Q: How does a small helical binder grip a surface that mixes greasy side chains with acidic ones? The first favor burial, while the second need water or a polar partner. That is the problem posed by this site on a bacterial response regulator receiver protein.

The target sequence is: MHPGHVLVVDDDETIREVAQMALQLVGGWRVTTAPSGAEALRLAHMDPPDVILLDVMMPVVDGPSTLVRLRADPVTREVPVVFLTAKFTPGQAHEWSGSGLAGVIAKPFDPMTLADQVARLLERPA

The starting minibinder, 64 residues long, is: MTKEETKKQAKRMAKMVVLVNEGGGPEKMSDLELIEKLLKYAEKSPKVSDELIQVIKDYLKELQ

Backbone model:
């Protein structure tokens, strides 16, 4: 029995497509994708996922700003969020502490282990 | 998802697998080499579905 539904949010088409294929075919998840924070908010409200993988560095509305808005919406407030981030961005990561993040996954990620990483973060949130 | 879309995504997946696990080099590999690498890593991974393995094997047959 698996969590069921993942929303992947990243402005990079390659990241979205690789993550979708990895999570579906390796992990057995149902996956939807969004190219922006704005689309992520809309999709998550309409079809709340079991977890959101959220790119940190996106144009217009970045990952941390998208998270704030997700938490303001009662429909999506409780959905676990995992940030996707470049491994070495310590100066820009401090804003996300204390926001109830389920975890962080570095980019580039290994498509063969991505689903396991997500599952483990949901089982051991801190 | 069409067969053409699946092959495109499998190639993109293979490039990322090589990049992460071998530290570079996917741009210098033929399609056959990339998909052979994808199968190798997929077969070693503990949770890879039989569906994914079969997709990769079918693509390899077309490349050979």
């Amino acid at each position: 029995m698996h969590p069921g539904h993942v929303l992947v949010v990243d402005d990079d088409e390659t990241i979205r497509e690789v993550a979708q294929m990895a999570l579906q075919l390796v992990g057995g998840w149902r996956v939807t994708t969004a190219p922006s924070g704005a689309e992520a908010l809309r999709l998550a409200h309409m079809d709340p996922p079991d977890v959101i993988l959220l790119d940190v560095m996106m144009p217009v509305v970045d990952g941390p700003s998208t998270l704030v808005r997700l938490r303001a919406d009662p429909v999506t407030r409780e959905v676990p969020v995992v940030f996707l981030t470049a491994k070495f961005t310590p100066g820009q990561a401090h804003e996300w502490s204390g926001s109830g993040l389920a975890g962080v996954i570095a980019k580039p990620f290994d498509p063969m282990t991505l689903a396991d990483q997500v599952a483990r973060l949901l089982e051991r949130p801190a | 998802m069409t067969k053409e879309e699946t092959k495109k995504q499998a190639k993109r997946m293979a490039k990322m697998v090589v990049l992460v696990n071998e530290g570079g080099g996917p741009e210098k590999m033929s399609d056959l080499e990339l998909i052979e690498k994808l199968l190798k890593y997929a077969e070693k991974s503990p949770k890879v579905s039989d569906e994914l393995i079969q997709v990769i094997k079918d693509y390899l047959k077309e490349l050979q």

A: It has to match both shape and chemistry. All the structures and outcomes here are computed rather than measured, so any verdict on binding is a prediction from a modelled interface.

Q: What does M13E+S49D do to the starting design?

A: It ranks worse. Binder M13 lies against the target's M21, A22, P111 and M112, and binder S49 hydrogen-bonds to the backbone of target L25. The variant has no reliable placement. Burying a charge in that greasy patch is probably costly, but either change could be responsible.

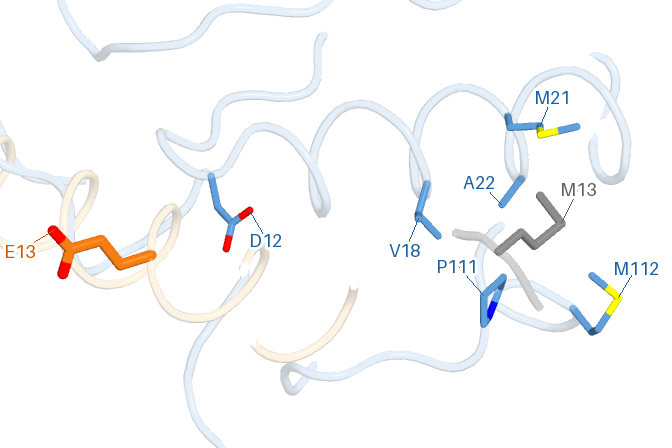
M13E is overlaid on the earlier pose near target M21, A22, P111 and M112, with the old side chain gray, the new one orange and target residues blue. Dashes in these pictures mark polar contacts in a single prediction; the description keeps to bonds found in a majority of the models.

Q: And V20I+N21A?

A: Computed binding goes down, so the start remains the current lead. On the binder's first helix, V20 rests on target P108 and D110, and N21 hydrogen-bonds to that aspartate. Alanine cannot supply this bond and isoleucine adds bulk, though the variant's pose is too uncertain to show which matters.

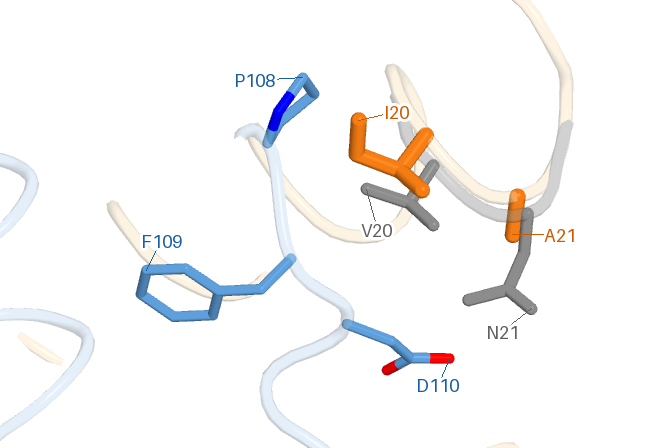
V20I+N21A is laid onto the earlier pose beside target P108, F109 and D110.

Q: What about V48A?

A: It is a far better predicted binder and becomes the current lead. Valine in this binder loop presses on target V26, whereas alanine only grazes L25 and V26. Elsewhere, binder S49 gains a backbone-to-backbone hydrogen bond with target L25, and binder K8 gains a salt bridge to target E17. The smaller side chain may let the loop settle closer.

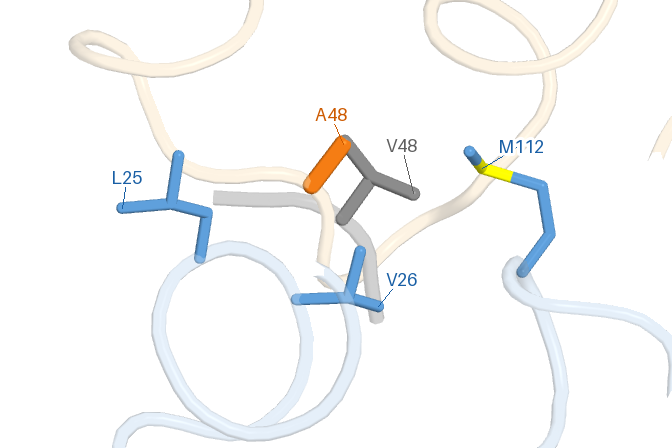
V48A is shown with target L25, V26 and M112.

Q: With A48 in place, how does L38K+K47Y fare?

A: It comes out far behind in the prediction. Binder K47 forms a salt bridge with target D116, while L38, on the binder's second helix, just brushes target M112. No dependable pose emerges. Tyrosine removes the charge that pairs with D116, and lysine may suit the greasy surroundings of position 38 poorly.

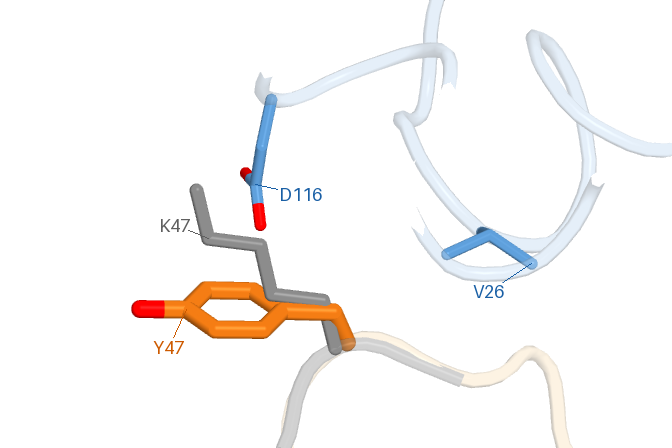
K47Y is overlaid on the earlier pose near target V26 and D116.

Q: What happens with V17F+S49W?

A: The variant ranks far worse. Binder V17 sits against target P111 and M112, and binder S49 holds the backbone of target L25. Large aromatic rings could crowd either spot, but without a trustworthy pose that remains an inference.

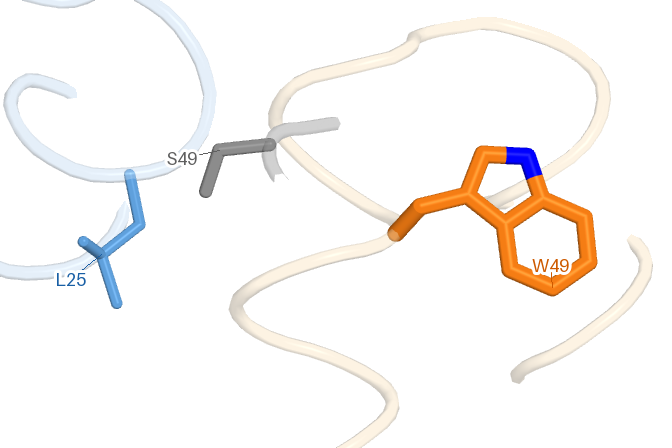
S49W is placed on the earlier pose next to target L25.

Q: And R12L+L52S?

A: Computed binding drops sharply. Binder R12 forms salt bridges with target E13 and E17 and a hydrogen bond to T14. L52, on the binder's third helix, leans on target L25. The variant cannot be placed with confidence, plausibly because it gives up both charge pairing and nonpolar cover.

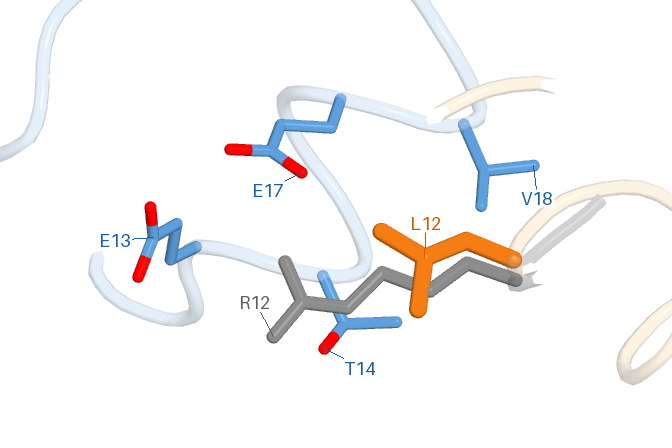
R12L appears with target E13, T14, E17 and V18.

Q: What does K8N do alone?

A: It is a poorer predicted binder. The lysine's salt bridge to target E17 disappears, and the shorter, neutral asparagine finds no lasting contact. That suggests reach and positive charge are useful here.

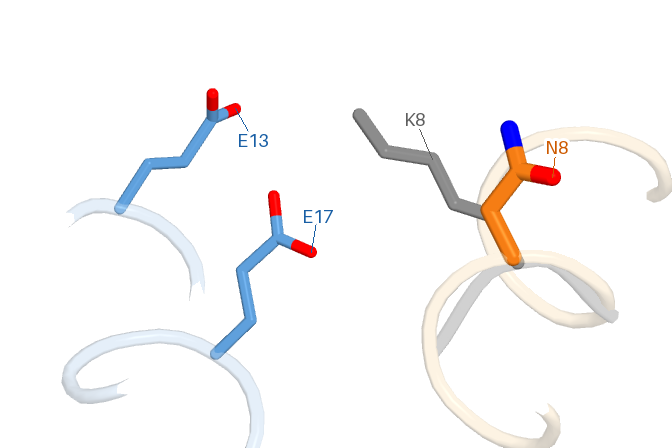
K8N is shown near target E13 and E17.

Q: How about K8R+V17L?

A: This pair comes out ahead in the prediction and joins V48A in the current lead. Arginine keeps the salt bridge to target E17. Leucine contacts target P111, where valine touches both P111 and M112. Those contacts don't explain the gain, and neither change can be credited alone.

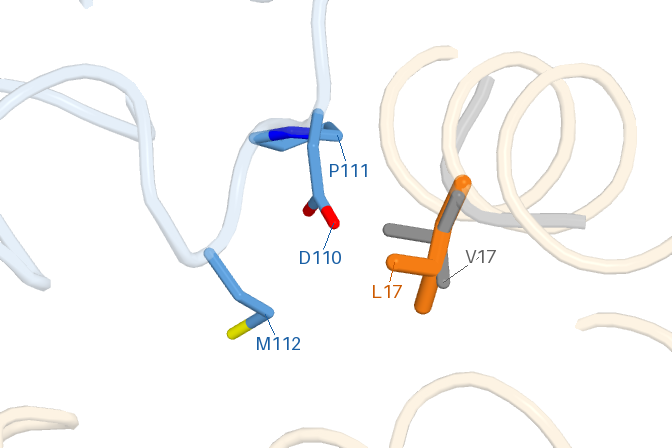
V17L is drawn beside target D110, P111 and M112.

Q: What does A48L do to that lead?

A: It ranks far worse. Alanine's light touch on target L25 and V26 gives way to no stable contact. Binder S49 also loses its backbone-to-backbone bond with target L25, binder R12 its hydrogen bond to target T14, and binder M13 its packing on target V18. With both valine and leucine trailing alanine, bulk here seems to disturb how the whole binder sits.

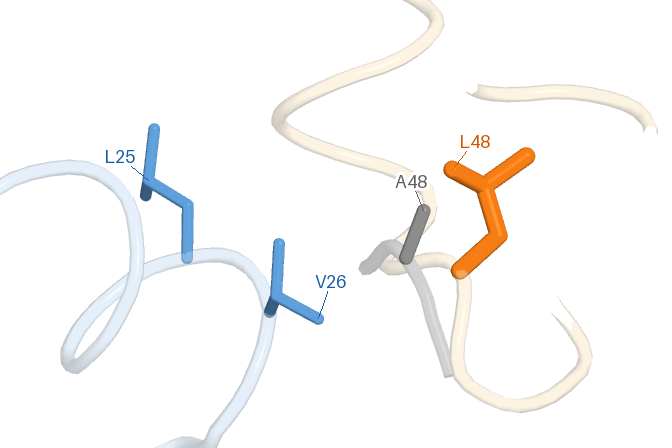
A48L is shown with target L25 and V26.

Q: And M13I+K47R?

A: The result is a far poorer predicted binder, with no convincing pose. Binder M13 nestles among target V18, M21, A22 and P111, while binder K47 pairs with target D116. Both changes keep the chemical class, so shape may be the issue: isoleucine branches where methionine is slender, and arginine has a broader tip than lysine.

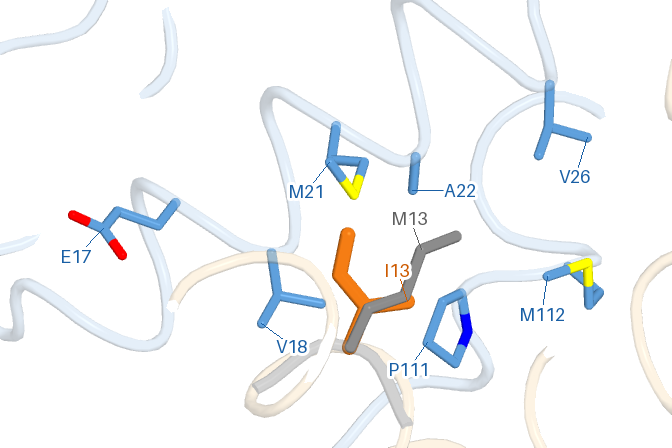
M13I is laid onto the earlier pose among target V18, M21, A22 and P111.

Q: What about A10V?

A: It ranks about the same and is not carried forward. Alanine scarcely reaches target M21, and valine packs against it, but the added contact brings no clear predicted benefit.

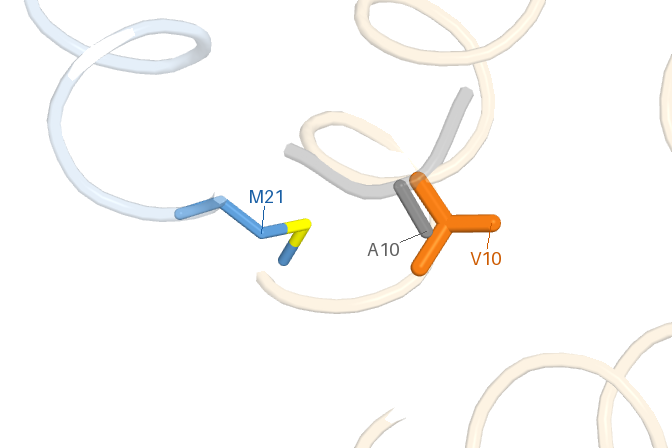
A10V appears next to target M21.

Q: How does Q9I+A10L compare?

A: Computed binding goes up, and both changes enter the current lead. Isoleucine lies against target E17 and M21, as glutamine does, while leucine turns alanine's marginal contact with M21 into packing. More nonpolar surface around that methionine is a plausible reason, though each change's share is unknown.

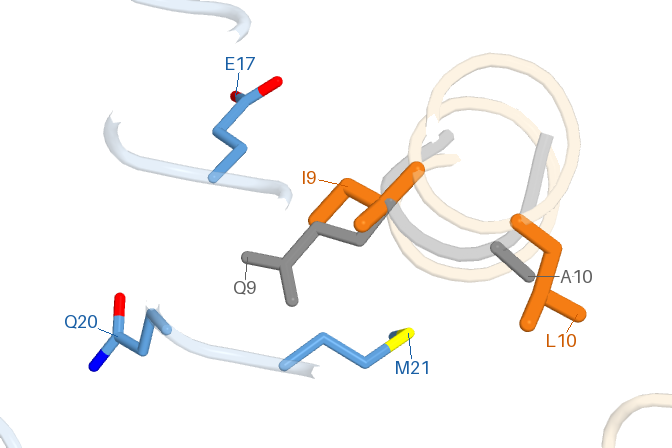
Q9I+A10L is shown with target E17, Q20 and M21.

Q: What comes of V18I+V55L in the binder?

A: The prediction is essentially level, so the current lead stays. Binder position 18 has no persistent target contact with either side chain. Position 55 goes from none to skimming target L25, and binder L17 picks up target M112. These additions appear to count for little.

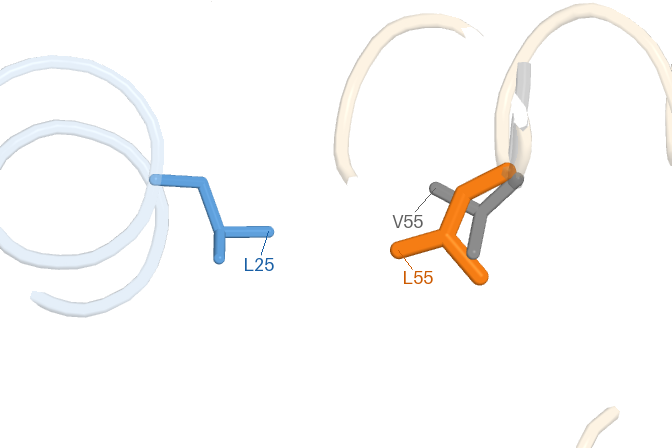
V55L is drawn near target L25.

Q: And T6D+S49M?

A: It falls far behind in the prediction, and its placement is uncertain. Binder T6 only grazes target M21, but binder S49 both packs against target L25 and hydrogen-bonds to its backbone. Methionine lacks serine's hydroxyl, and aspartate brings charge near a greasy residue. Either could hurt.

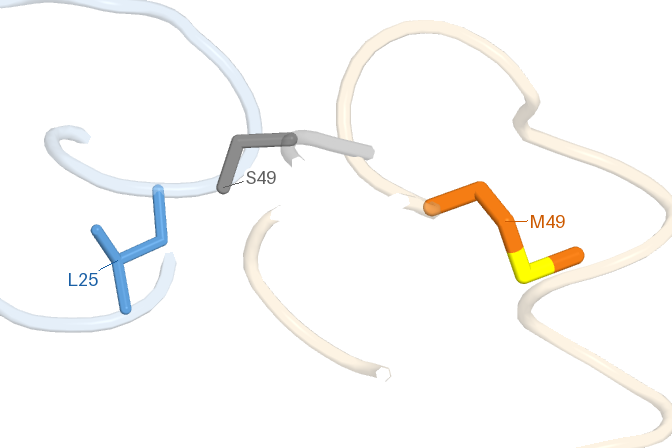
S49M is overlaid on the earlier pose beside target L25.

Q: What does L10N do?

A: It ranks far worse. Leucine covers target M21, and with asparagine no reliable pose remains. The two are similar in size, and both alanine and valine are tolerated here, so the likely trouble is a polar amide in a nonpolar spot.

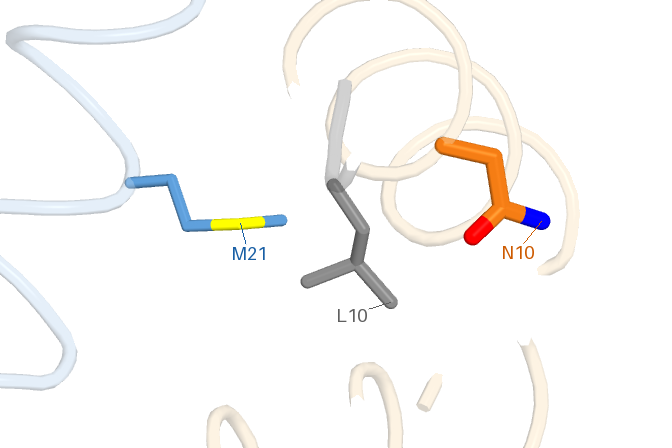
L10N is placed on the earlier pose by target M21.

Q: How about R12P?

A: It is a poorer predicted binder. Arginine's salt bridges to target E13 and E17 and its hydrogen bond to T14 vanish, leaving proline in faint contact with target T14 and V18. Proline may also strain the helix. Binder M1 gains contact with target Q20 and M21, and binder T6 with M21, without making up the loss.

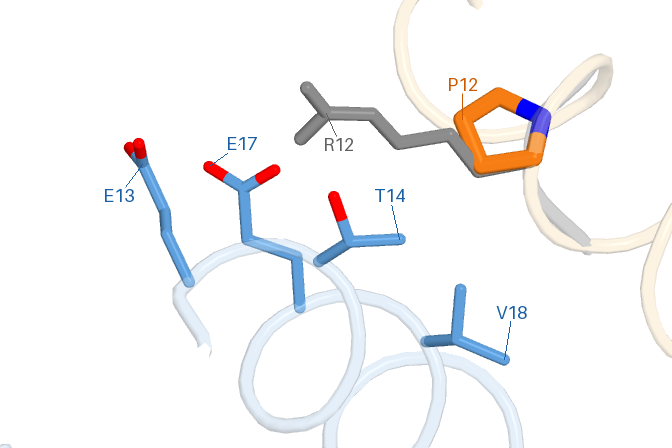
R12P is shown with target E13, T14, E17 and V18.

Q: And S45F+E51G?

A: Computed binding goes down steeply. Phenylalanine packs against target V26, M112 and T113, where serine hardly meets V26 and M112. However, glycine gives up binder E51's contact with target L25. Binder A42, K47 and S49 also lose their packing on target M112, V26 and L25, respectively. The ring may displace its neighbors, or glycine may loosen the third helix.

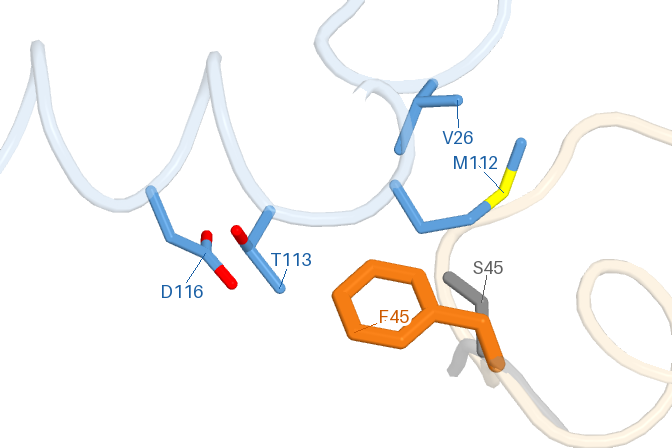
S45F appears among target V26, M112, T113 and D116.

Q: Which design ranks best overall?

A: The one carrying K8R+Q9I+A10L+V17L+V48A. It is a far better predicted binder than the start, and its interface is modelled with confidence.

Its sequence is: MTKEETKRILKRMAKMLVLVNEGGGPEKMSDLELIEKLLKYAEKSPKASDELIQVIKDYLKELQ

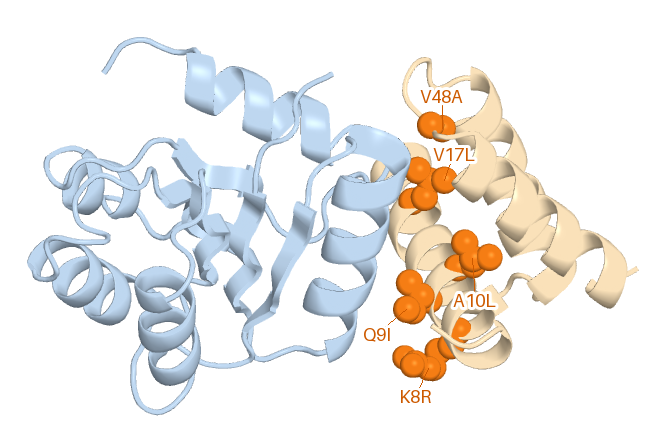
The whole final complex shows the target in pale blue and the binder in pale orange, with side chains that differ from the start as orange spheres.

Q: So what does this target want from a binder?

A: The predictions favor a first helix with a nonpolar face. Binder I9 and L10 cover target M21, while binder M13, M16, L17, L19 and V20 spread over target V18, A22 and the loop from P108 to P111. Around that face, they favor polar partners for the target's acids: long positive side chains at binder positions 8 and 12 for E17, with R12 also reaching E13, binder N21 for D110, and binder K47 for D116. Near target L25, they favor a small alanine at binder position 48, a hydrogen-bonding serine at 49, and packing from binder E51 and L52.

Single changes argue against bulk at binder position 48, asparagine at 8 or 10, and proline at 12. Every variant that replaces binder M13, K47 or S49 also ranks lower, though always with a second change, so the case for keeping each is less direct.